Nanobody designs against a NUDIX hydrolase from Streptomycetaceae

Target, the NUDIX hydrolase (possibly one domain of it): MTENETGNEPLPSVGDEVVDGLTRAVVTDVRGGVVWLRHRTGGGTEWPAEDPKRLRIRRTRTEMIAAGDL
Starting nanobody, numbered sequentially along the chain: QVQLVESGGGLVQAGGSLRLSCGASGTIFSKYDMGWYRQASGKQRELVASIFPDGDTDYADSVKGRFTISRDNAKNTVYLQMNSLKPEDTAVYYCKALDPEDHYGQSYWGQGTQVTVSS

Predicted structure:
Amino acid sequence: MTENETGNEPLPSVGDEVVDGLTRAVVTDVRGGVVWLRHRTGGGTEWPAEDPKRLRIRRTRTEMIAAGDL
Amino acid sequence: QVQLVESGGGLVQAGGSLRLSCGASGTIFSKYDMGWYRQASGKQRELVASIFPDGDTDYADSVKGRFTISRDNAKNTVYLQMNSLKPEDTAVYYCKALDPEDHYGQSYWGQGTQVTVSS
Repeated sequence: MTENETGNEPLPSVGDEVVDGLTRAVVTDVRGGVVWLRHRTGGGTEWPAEDPKRLRIRRTRTEMIAAGDL
Repeated sequence: QVQLVESGGGLVQAGGSLRLSCGASGTIFSKYDMGWYRQASGKQRELVASIFPDGDTDYADSVKGRFTISRDNAKNTVYLQMNSLKPEDTAVYYCKALDPEDHYGQSYWGQGTQVTVSS
């Protein structure tokens, strides 16, 4: 799926909080261009992002740690 | 069964404002992630704004500062206030609801409401 901003945003990193449409998630793994996610709260199931370029970073890992959310 | 009904679309001149409403029925609305999407003719449907149960929000870059999403849990309604409208905002606007705790659940869409912004 083609994004509106080509080549300007790097993939999110492990520990980042991201949004994909209506879903808030935390990145659990990045491997081979696949970004794995879990829901922000609790021990939910992990799933691969349908289109990693669509993800929007809301808070970096550093910000998540500072807030006590990791 | 969840049903979503959008209203408030119409024709407006550039620089004008509209307020869209999305009424939900059939479930407890306050726990759903809610959002507005739009689809212009010949283009892919795109997210415009999201609002979460805790009141947190997220916006597409193209609408930041002009559009405001809000929810009224007592009325089971989500709103999209659209200010400083541009011709490029012309689209069918869809409301969407998603239960973040239901991995098996479907998202729910309204039927859409047309917004047309004339220059």
The structures and the binding outcomes described here all come from a structure prediction model; no assay has measured any of them.

1. Q: Asp33 sits in CDR1 of the nanobody and Asp54 in CDR2. What happens when both lose their negative charge but keep nearly the same size, as Asp33Asn + Asp54Asn?
A: The predicted effect is neutral, and the template stays as it is. The starting design is not placed reliably on the target, so its own contacts cannot be read. In the new design, the side chain of Asn33 hydrogen-bonds to the backbone of the target's Leu22, while Asn54 makes only slight contact with the target's Arg24 and Arg58. One possible reading is that a polar contact at 33 is offset by the loss of a charge that could attract arginine at 54, but the two substitutions were made together and cannot be separated.

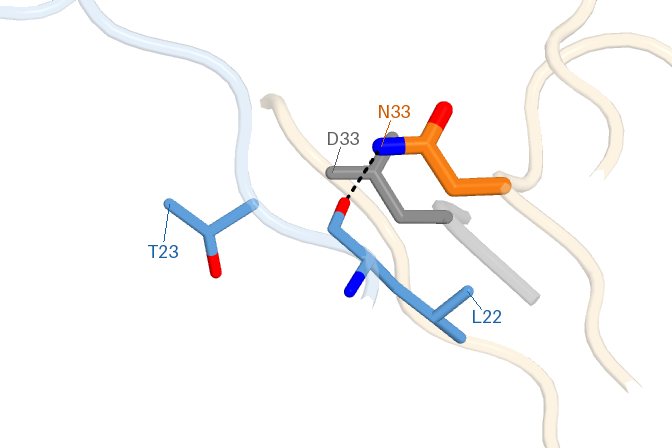
Close-up of Asp33Asn, with the old side chain in gray, the new one in orange and the target's Leu22 and Thr23 in blue. Only one of the repeated predictions is pictured each time, with dashes for its possible hydrogen bonds; the text goes by what most predictions agree on, which may be fewer bonds.

2. Q: Gly35, near the end of CDR1, has no side chain. What does a small polar one do there, as Gly35Ser?
A: This substitution is predicted to weaken binding, so the template is kept. Neither the template nor the new design has a dependable modelled position on the target, which means there are no contacts to compare. Serine is larger than glycine and restricts the backbone more, and that may disturb the loop, but the model gives no direct support for this.

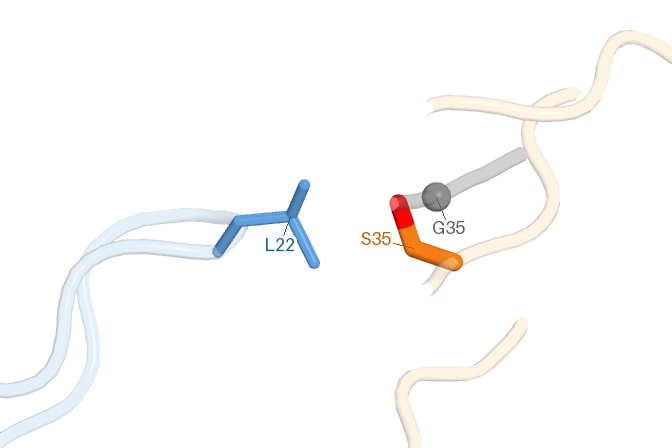
Close-up of Gly35Ser, with the target's Leu22 drawn.

3. Q: Back at position 33 in CDR1, what if the acidic side chain gives way to a large aromatic one, Asp33Phe?
A: The predicted effect is negative, and the design is not carried forward. The binder's placement is uncertain both before and after, so no contact can be named as lost or gained. Phenylalanine removes both the charge and the hydrogen-bonding ability of aspartate, and a polar side chain may simply suit this position better.

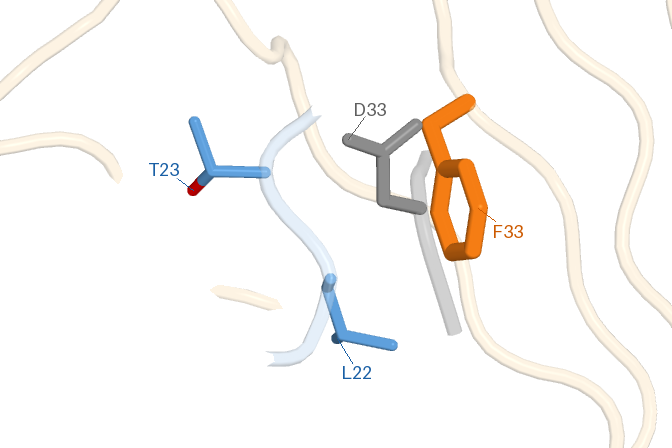
Close-up of Asp33Phe, with the target's Leu22 and Thr23 drawn.

4. Q: Could a branched aliphatic side chain do better at 33, with its neighbor changed too, as Asp33Ile + Met34Ile?
A: The pair is predicted to destabilize the complex, and the template remains unchanged. Once more the model offers no reliable view of either residue against the target. Isoleucine at 33 is as apolar as phenylalanine, so the loss of polarity may again be part of the cause. Met34Ile was never tried alone, however, and its share is unknown.

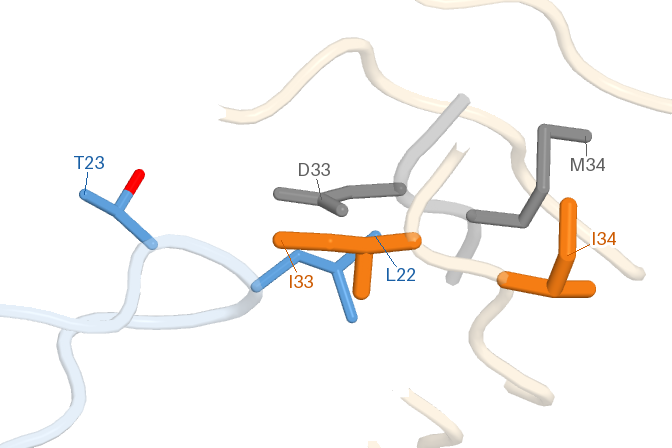
Close-up of Asp33Ile + Met34Ile, with the target's Leu22 and Thr23 drawn.

5. Q: Tryptophan is the largest side chain, and unlike phenylalanine it can hydrogen-bond. How does Asp33Trp fare in CDR1?
A: It too is predicted to weaken binding, and the template stays. The modelled position is uncertain on both sides of the comparison, so the contacts do not explain the result. What tryptophan shares with the other side chains that replaced aspartate unfavorably here is bulk and the absence of a negative charge, and either could matter.

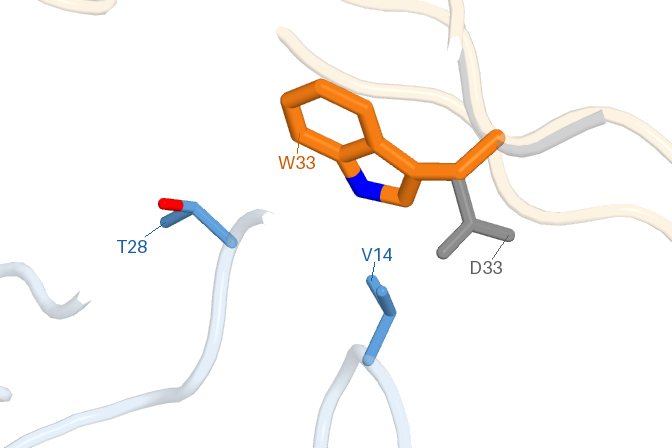
Close-up of Asp33Trp, with the old binder laid onto the new pose and the target's Val14 and Thr28 drawn.

6. Q: Tyr104 lies in CDR3, the loop that varies most between nanobodies. What follows from replacing its large aromatic ring with a compact, rigid residue, Tyr104Pro?
A: The substitution is predicted to strengthen binding, and this design becomes the template. Pro104 itself has no lasting contact with the target, so the gain does not come from a new interaction at that position. Proline limits how a backbone can bend, and it may help CDR3 hold a useful shape, though this is only an inference.

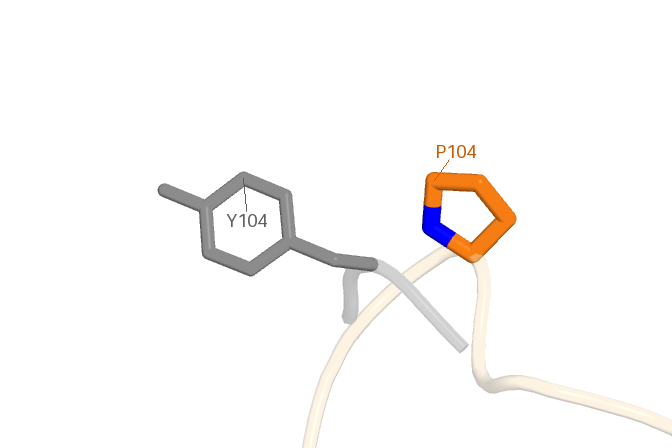
Close-up of Tyr104Pro, with the old binder laid onto the new pose and no target residue close enough to be drawn.

7. Q: Asp58 is at the end of CDR2. Does it matter if the acid stays but its side chain grows slightly longer, as Asp58Glu?
A: It matters a great deal in the model: the predicted effect is strongly negative, and the template is kept. In the template, Asp58 forms a salt bridge with the target's Arg56 and rests against the target's Arg58. With Glu58, the model no longer places the binder with confidence. The charge is the same in both, so the extra length is the likelier problem.

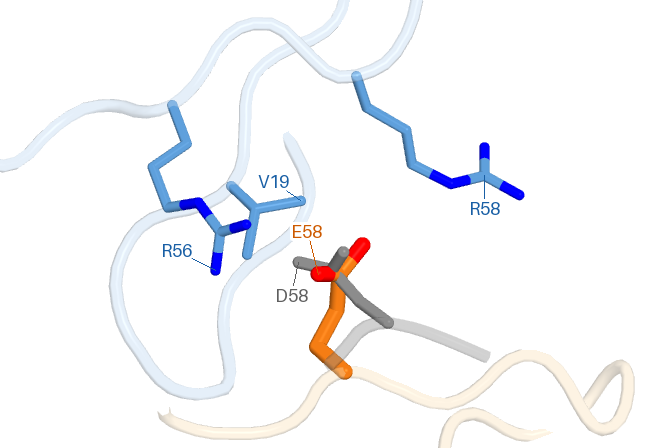
Close-up of Asp58Glu, with the target's Val19, Arg56 and Arg58 drawn.

8. Q: Two CDR2 positions change next, one gaining a positive charge and the other a hydroxyl group: Ser50Lys + Phe52Tyr. What is the result?
A: The combination is predicted to destabilize the complex by a wide margin, so the template stands. There, Ser50 lightly touches the target's Gly21 and Leu22, and Phe52 lies against the target's Arg24. Neither contact can be relied on in the new design. A long, positively charged lysine may be unwelcome near an arginine-rich surface, but the test does not show which of the two substitutions does the harm.

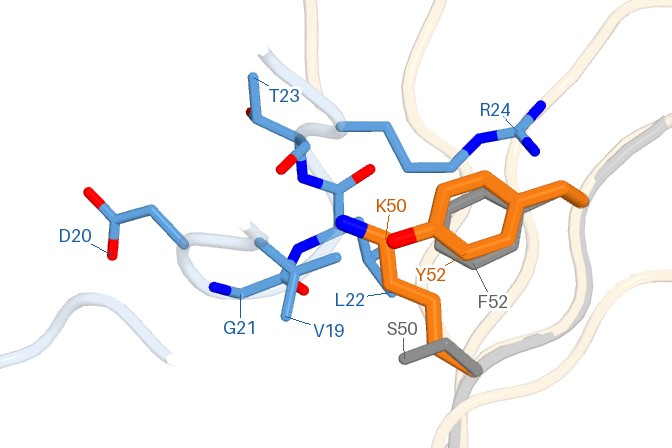
Close-up of Ser50Lys + Phe52Tyr, with the variant laid onto the earlier design's pose and the target's Val19, Asp20, Gly21, Leu22, Thr23 and Arg24 drawn.

9. Q: What if Phe52 in CDR2 becomes a larger aromatic residue instead, as the single substitution Phe52Trp?
A: Binding is predicted to strengthen greatly, and this design becomes the template. Phe52 lies against the target's Arg24 alone. Trp52 covers Val19, Arg24 and Arg58 of the target, and its side chain also hydrogen-bonds to the backbone of Leu22. A salt bridge between the binder's Asp54 and the target's Arg40 disappears, yet the overall prediction still improves. Tryptophan probably helps by offering a broader aromatic surface together with a hydrogen-bonding group that phenylalanine lacks.

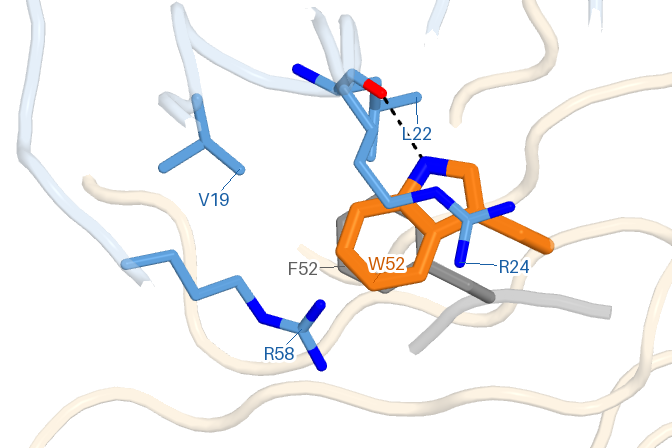
Close-up of Phe52Trp, with the target's Val19, Leu22, Arg24 and Arg58 drawn.

10. Q: Asp56 is also in CDR2. Can an uncharged, apolar side chain stand in for it, as Asp56Val?
A: The predicted effect is negative, and the template does not change. Asp56 forms salt bridges with the target's Arg24 and Arg58, whereas Val56 only rests against Arg24. Nearby, Trp52 loses its packing on Arg58, and Asp58 loses its salt bridge with that same arginine. Valine has no charge to pair with arginine, which probably accounts for much of the loss.

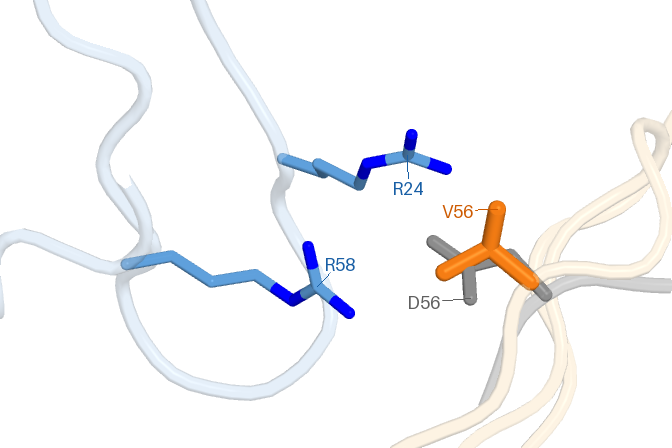
Close-up of Asp56Val, with the target's Arg24 and Arg58 drawn.

11. Q: And if the charge at 56 is not just removed but reversed, as Asp56Lys?
A: This is predicted to weaken binding severely, and the template is retained. The binder shifts on the target, and Lys56 now lies against the target's Arg56 in place of the salt bridges with Arg24 and Arg58. Trp52 gives up its hydrogen bond to the Leu22 backbone and its packing on Arg24, and Asp54 loses a salt bridge with Arg24. Some contacts are gained: Trp52 packs on Arg56, and the side chains of Tyr37 and Lys96 hydrogen-bond to the Leu22 backbone. They do not make up the difference. Repulsion between lysine and the target's arginines is a reasonable explanation.

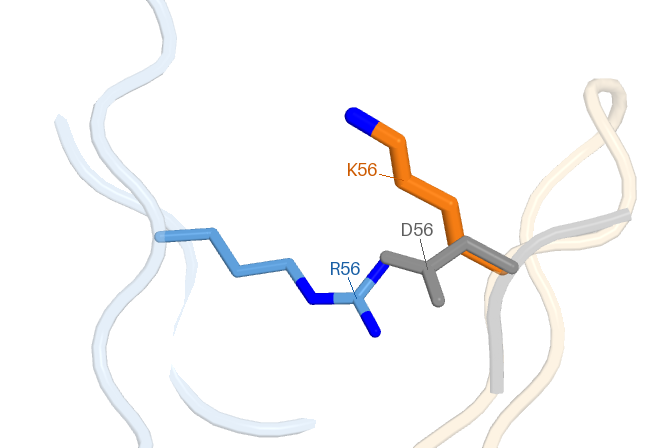
Close-up of Asp56Lys, with the old binder laid onto the new pose and the target's Arg56 drawn.

12. Q: What is the effect of changing one residue in CDR2 and another in CDR3 together, Pro53Asn + Asp102Tyr?
A: The pair is predicted to stabilize the complex, and the design becomes the template. Pro53 has no lasting contact with the target, while Asn53 hydrogen-bonds to the target's Thr41. Asp102 only grazes the target's His39, while Tyr102 forms a hydrogen bond to it through its own backbone. Pro100 now packs on His39 as well, and Tyr37 loses its packing on Leu22. A polar side chain at 53 may account for part of the gain, but the two substitutions were not tested apart.

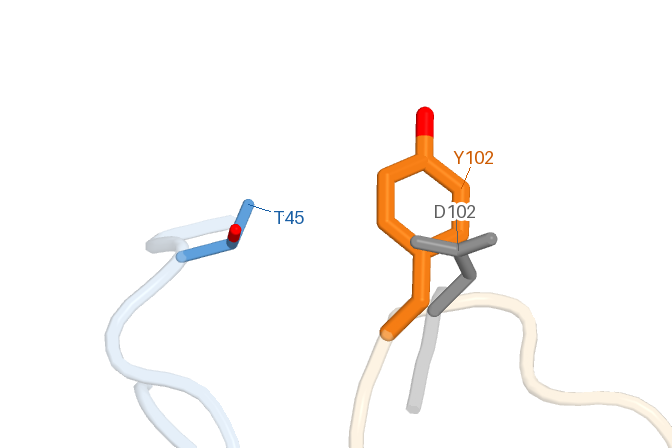
Close-up of Asp102Tyr, with the target's Thr45 drawn.

13. Q: With Asn53 and Tyr102 now in the template, is a charge at position 56 still needed? Asp56Val is tried again.
A: The substitution is predicted to destabilize the complex, this time by a large margin, and the template stays. The salt bridges from Asp56 to the target's Arg24 and Arg58 shrink to a faint touch from Val56. Asn53 also loses its hydrogen bond to Thr41, and a new salt bridge between Asp54 and the target's Arg40 does not compensate. As before, the missing negative charge is the most likely cause.

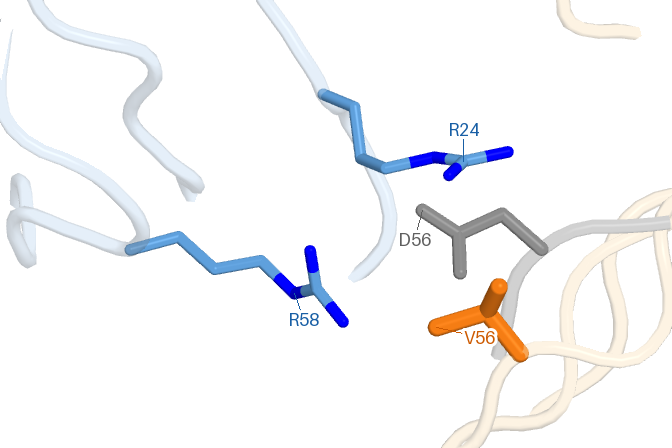
Close-up of Asp56Val in the later template, with the target's Arg24 and Arg58 drawn.

14. Q: Ser50, at the start of CDR2, is small. Is there room for a very large aromatic residue, Ser50Trp?
A: The predicted effect is strongly negative, and the template is unchanged. Ser50 makes only light contact with the target's Leu22, and with Trp50 the model loses its confident placement of the binder. The likely reason is size, since tryptophan is far bulkier than serine.

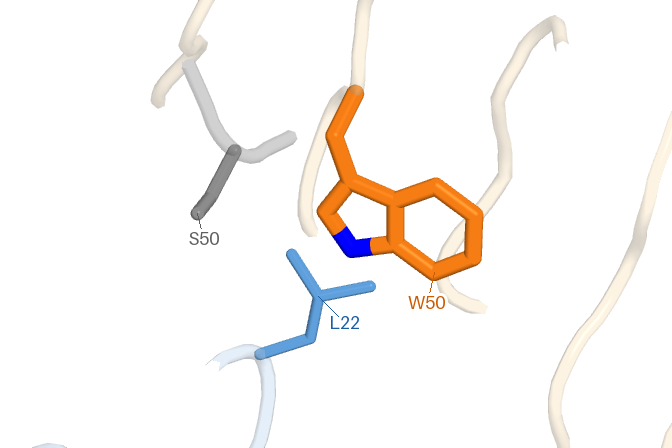
Close-up of Ser50Trp, with the target's Leu22 drawn.

15. Q: Would a modest apolar side chain be a better partner for Leu22, as Ser50Val?
A: No: binding is predicted to weaken greatly, and the template is kept. Val50 does pack on Leu22, more closely than Ser50, and Tyr37 packs there too. Elsewhere, Asn53 exchanges its hydrogen bond with the target's Thr41 for one with Arg40, and Pro100 no longer packs on His39. The local gain may cost more than it brings by disturbing contacts around it.

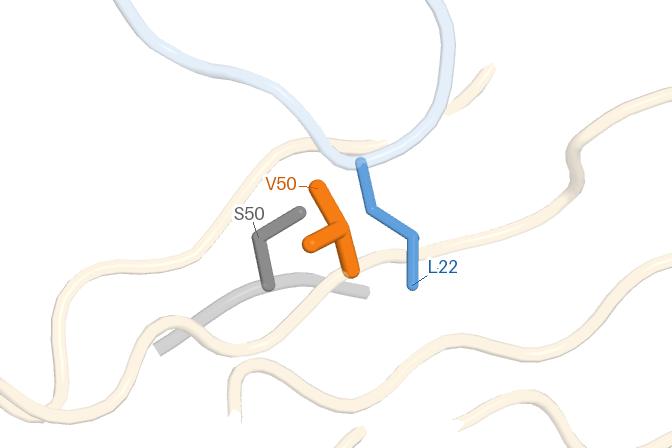
Close-up of Ser50Val, with the target's Leu22 drawn.

16. Q: What does a compact but rigid residue do at the same place, as Ser50Pro?
A: It is predicted to weaken binding, and the template stays in place. Pro50 touches Leu22 as lightly as Ser50 does, so the direct contact does not explain the result. The visible loss is the hydrogen bond between Asn53 and Thr41, and proline's rigidity may be what disturbs this part of CDR2.

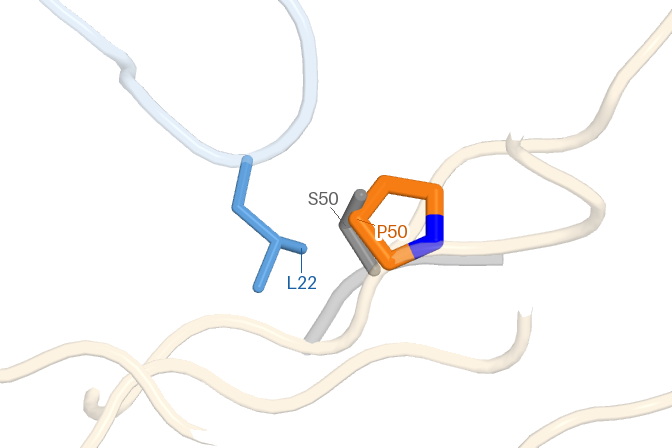
Close-up of Ser50Pro, with the target's Leu22 drawn.

The best design overall is the last template, which carries Phe52Trp, Pro53Asn, Asp102Tyr and Tyr104Pro and is predicted to bind far more strongly than the starting nanobody: QVQLVESGGGLVQAGGSLRLSCGASGTIFSKYDMGWYRQASGKQRELVASIWNDGDTDYADSVKGRFTISRDNAKNTVYLQMNSLKPEDTAVYYCKALDPEYHPGQSYWGQGTQVTVSS

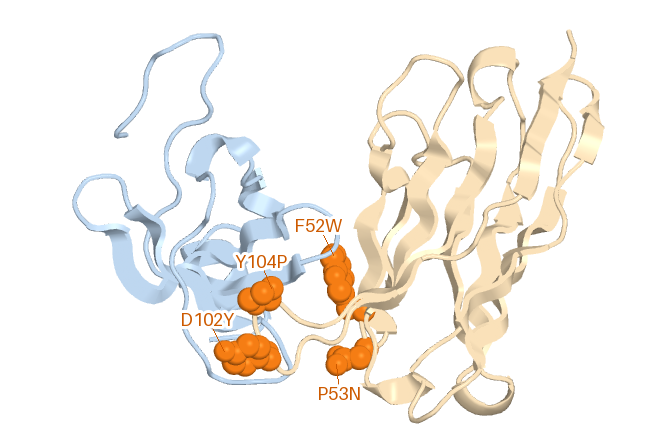
The whole final complex, with the target in pale blue, the binder in pale orange and the side chains that differ from the start shown as orange spheres.

Q: What does this target want from a binder?
A: The predictions favor a CDR2 that answers the target's arginines with acids and one broad aromatic residue. Position 56 needs a negative charge: aspartate pairs with Arg24 and Arg58, and both valine and lysine are predicted to be worse. Position 58 favors aspartate, which pairs with Arg56 and Arg58 in the final model; the longer glutamate is strongly disfavored. Asp54 pairs with Arg24, though its own importance was never isolated. Position 52 favors tryptophan, which spans Val19, Arg24 and Arg58 and hydrogen-bonds to the Leu22 backbone.

Position 50 is best left as serine, since tryptophan, valine and proline are all predicted to weaken binding there, as is lysine when paired with Phe52Tyr. More contact with Leu22 is no guarantee of a better design. In CDR1, large apolar or aromatic residues at 33 and serine at 35 are disfavored, although the uncertain placement of those early designs leaves the reasons open.

CDR3 supports the interface from the other side. Lys96 and Leu98 pack on Leu22, Pro100 packs on His39, and His103 packs on and hydrogen-bonds to Trp47. Asn53 and Tyr102 are favored as a pair, with their separate shares unknown. Pro104 is favored without touching the target, a reminder that a helpful substitution need not make a contact of its own.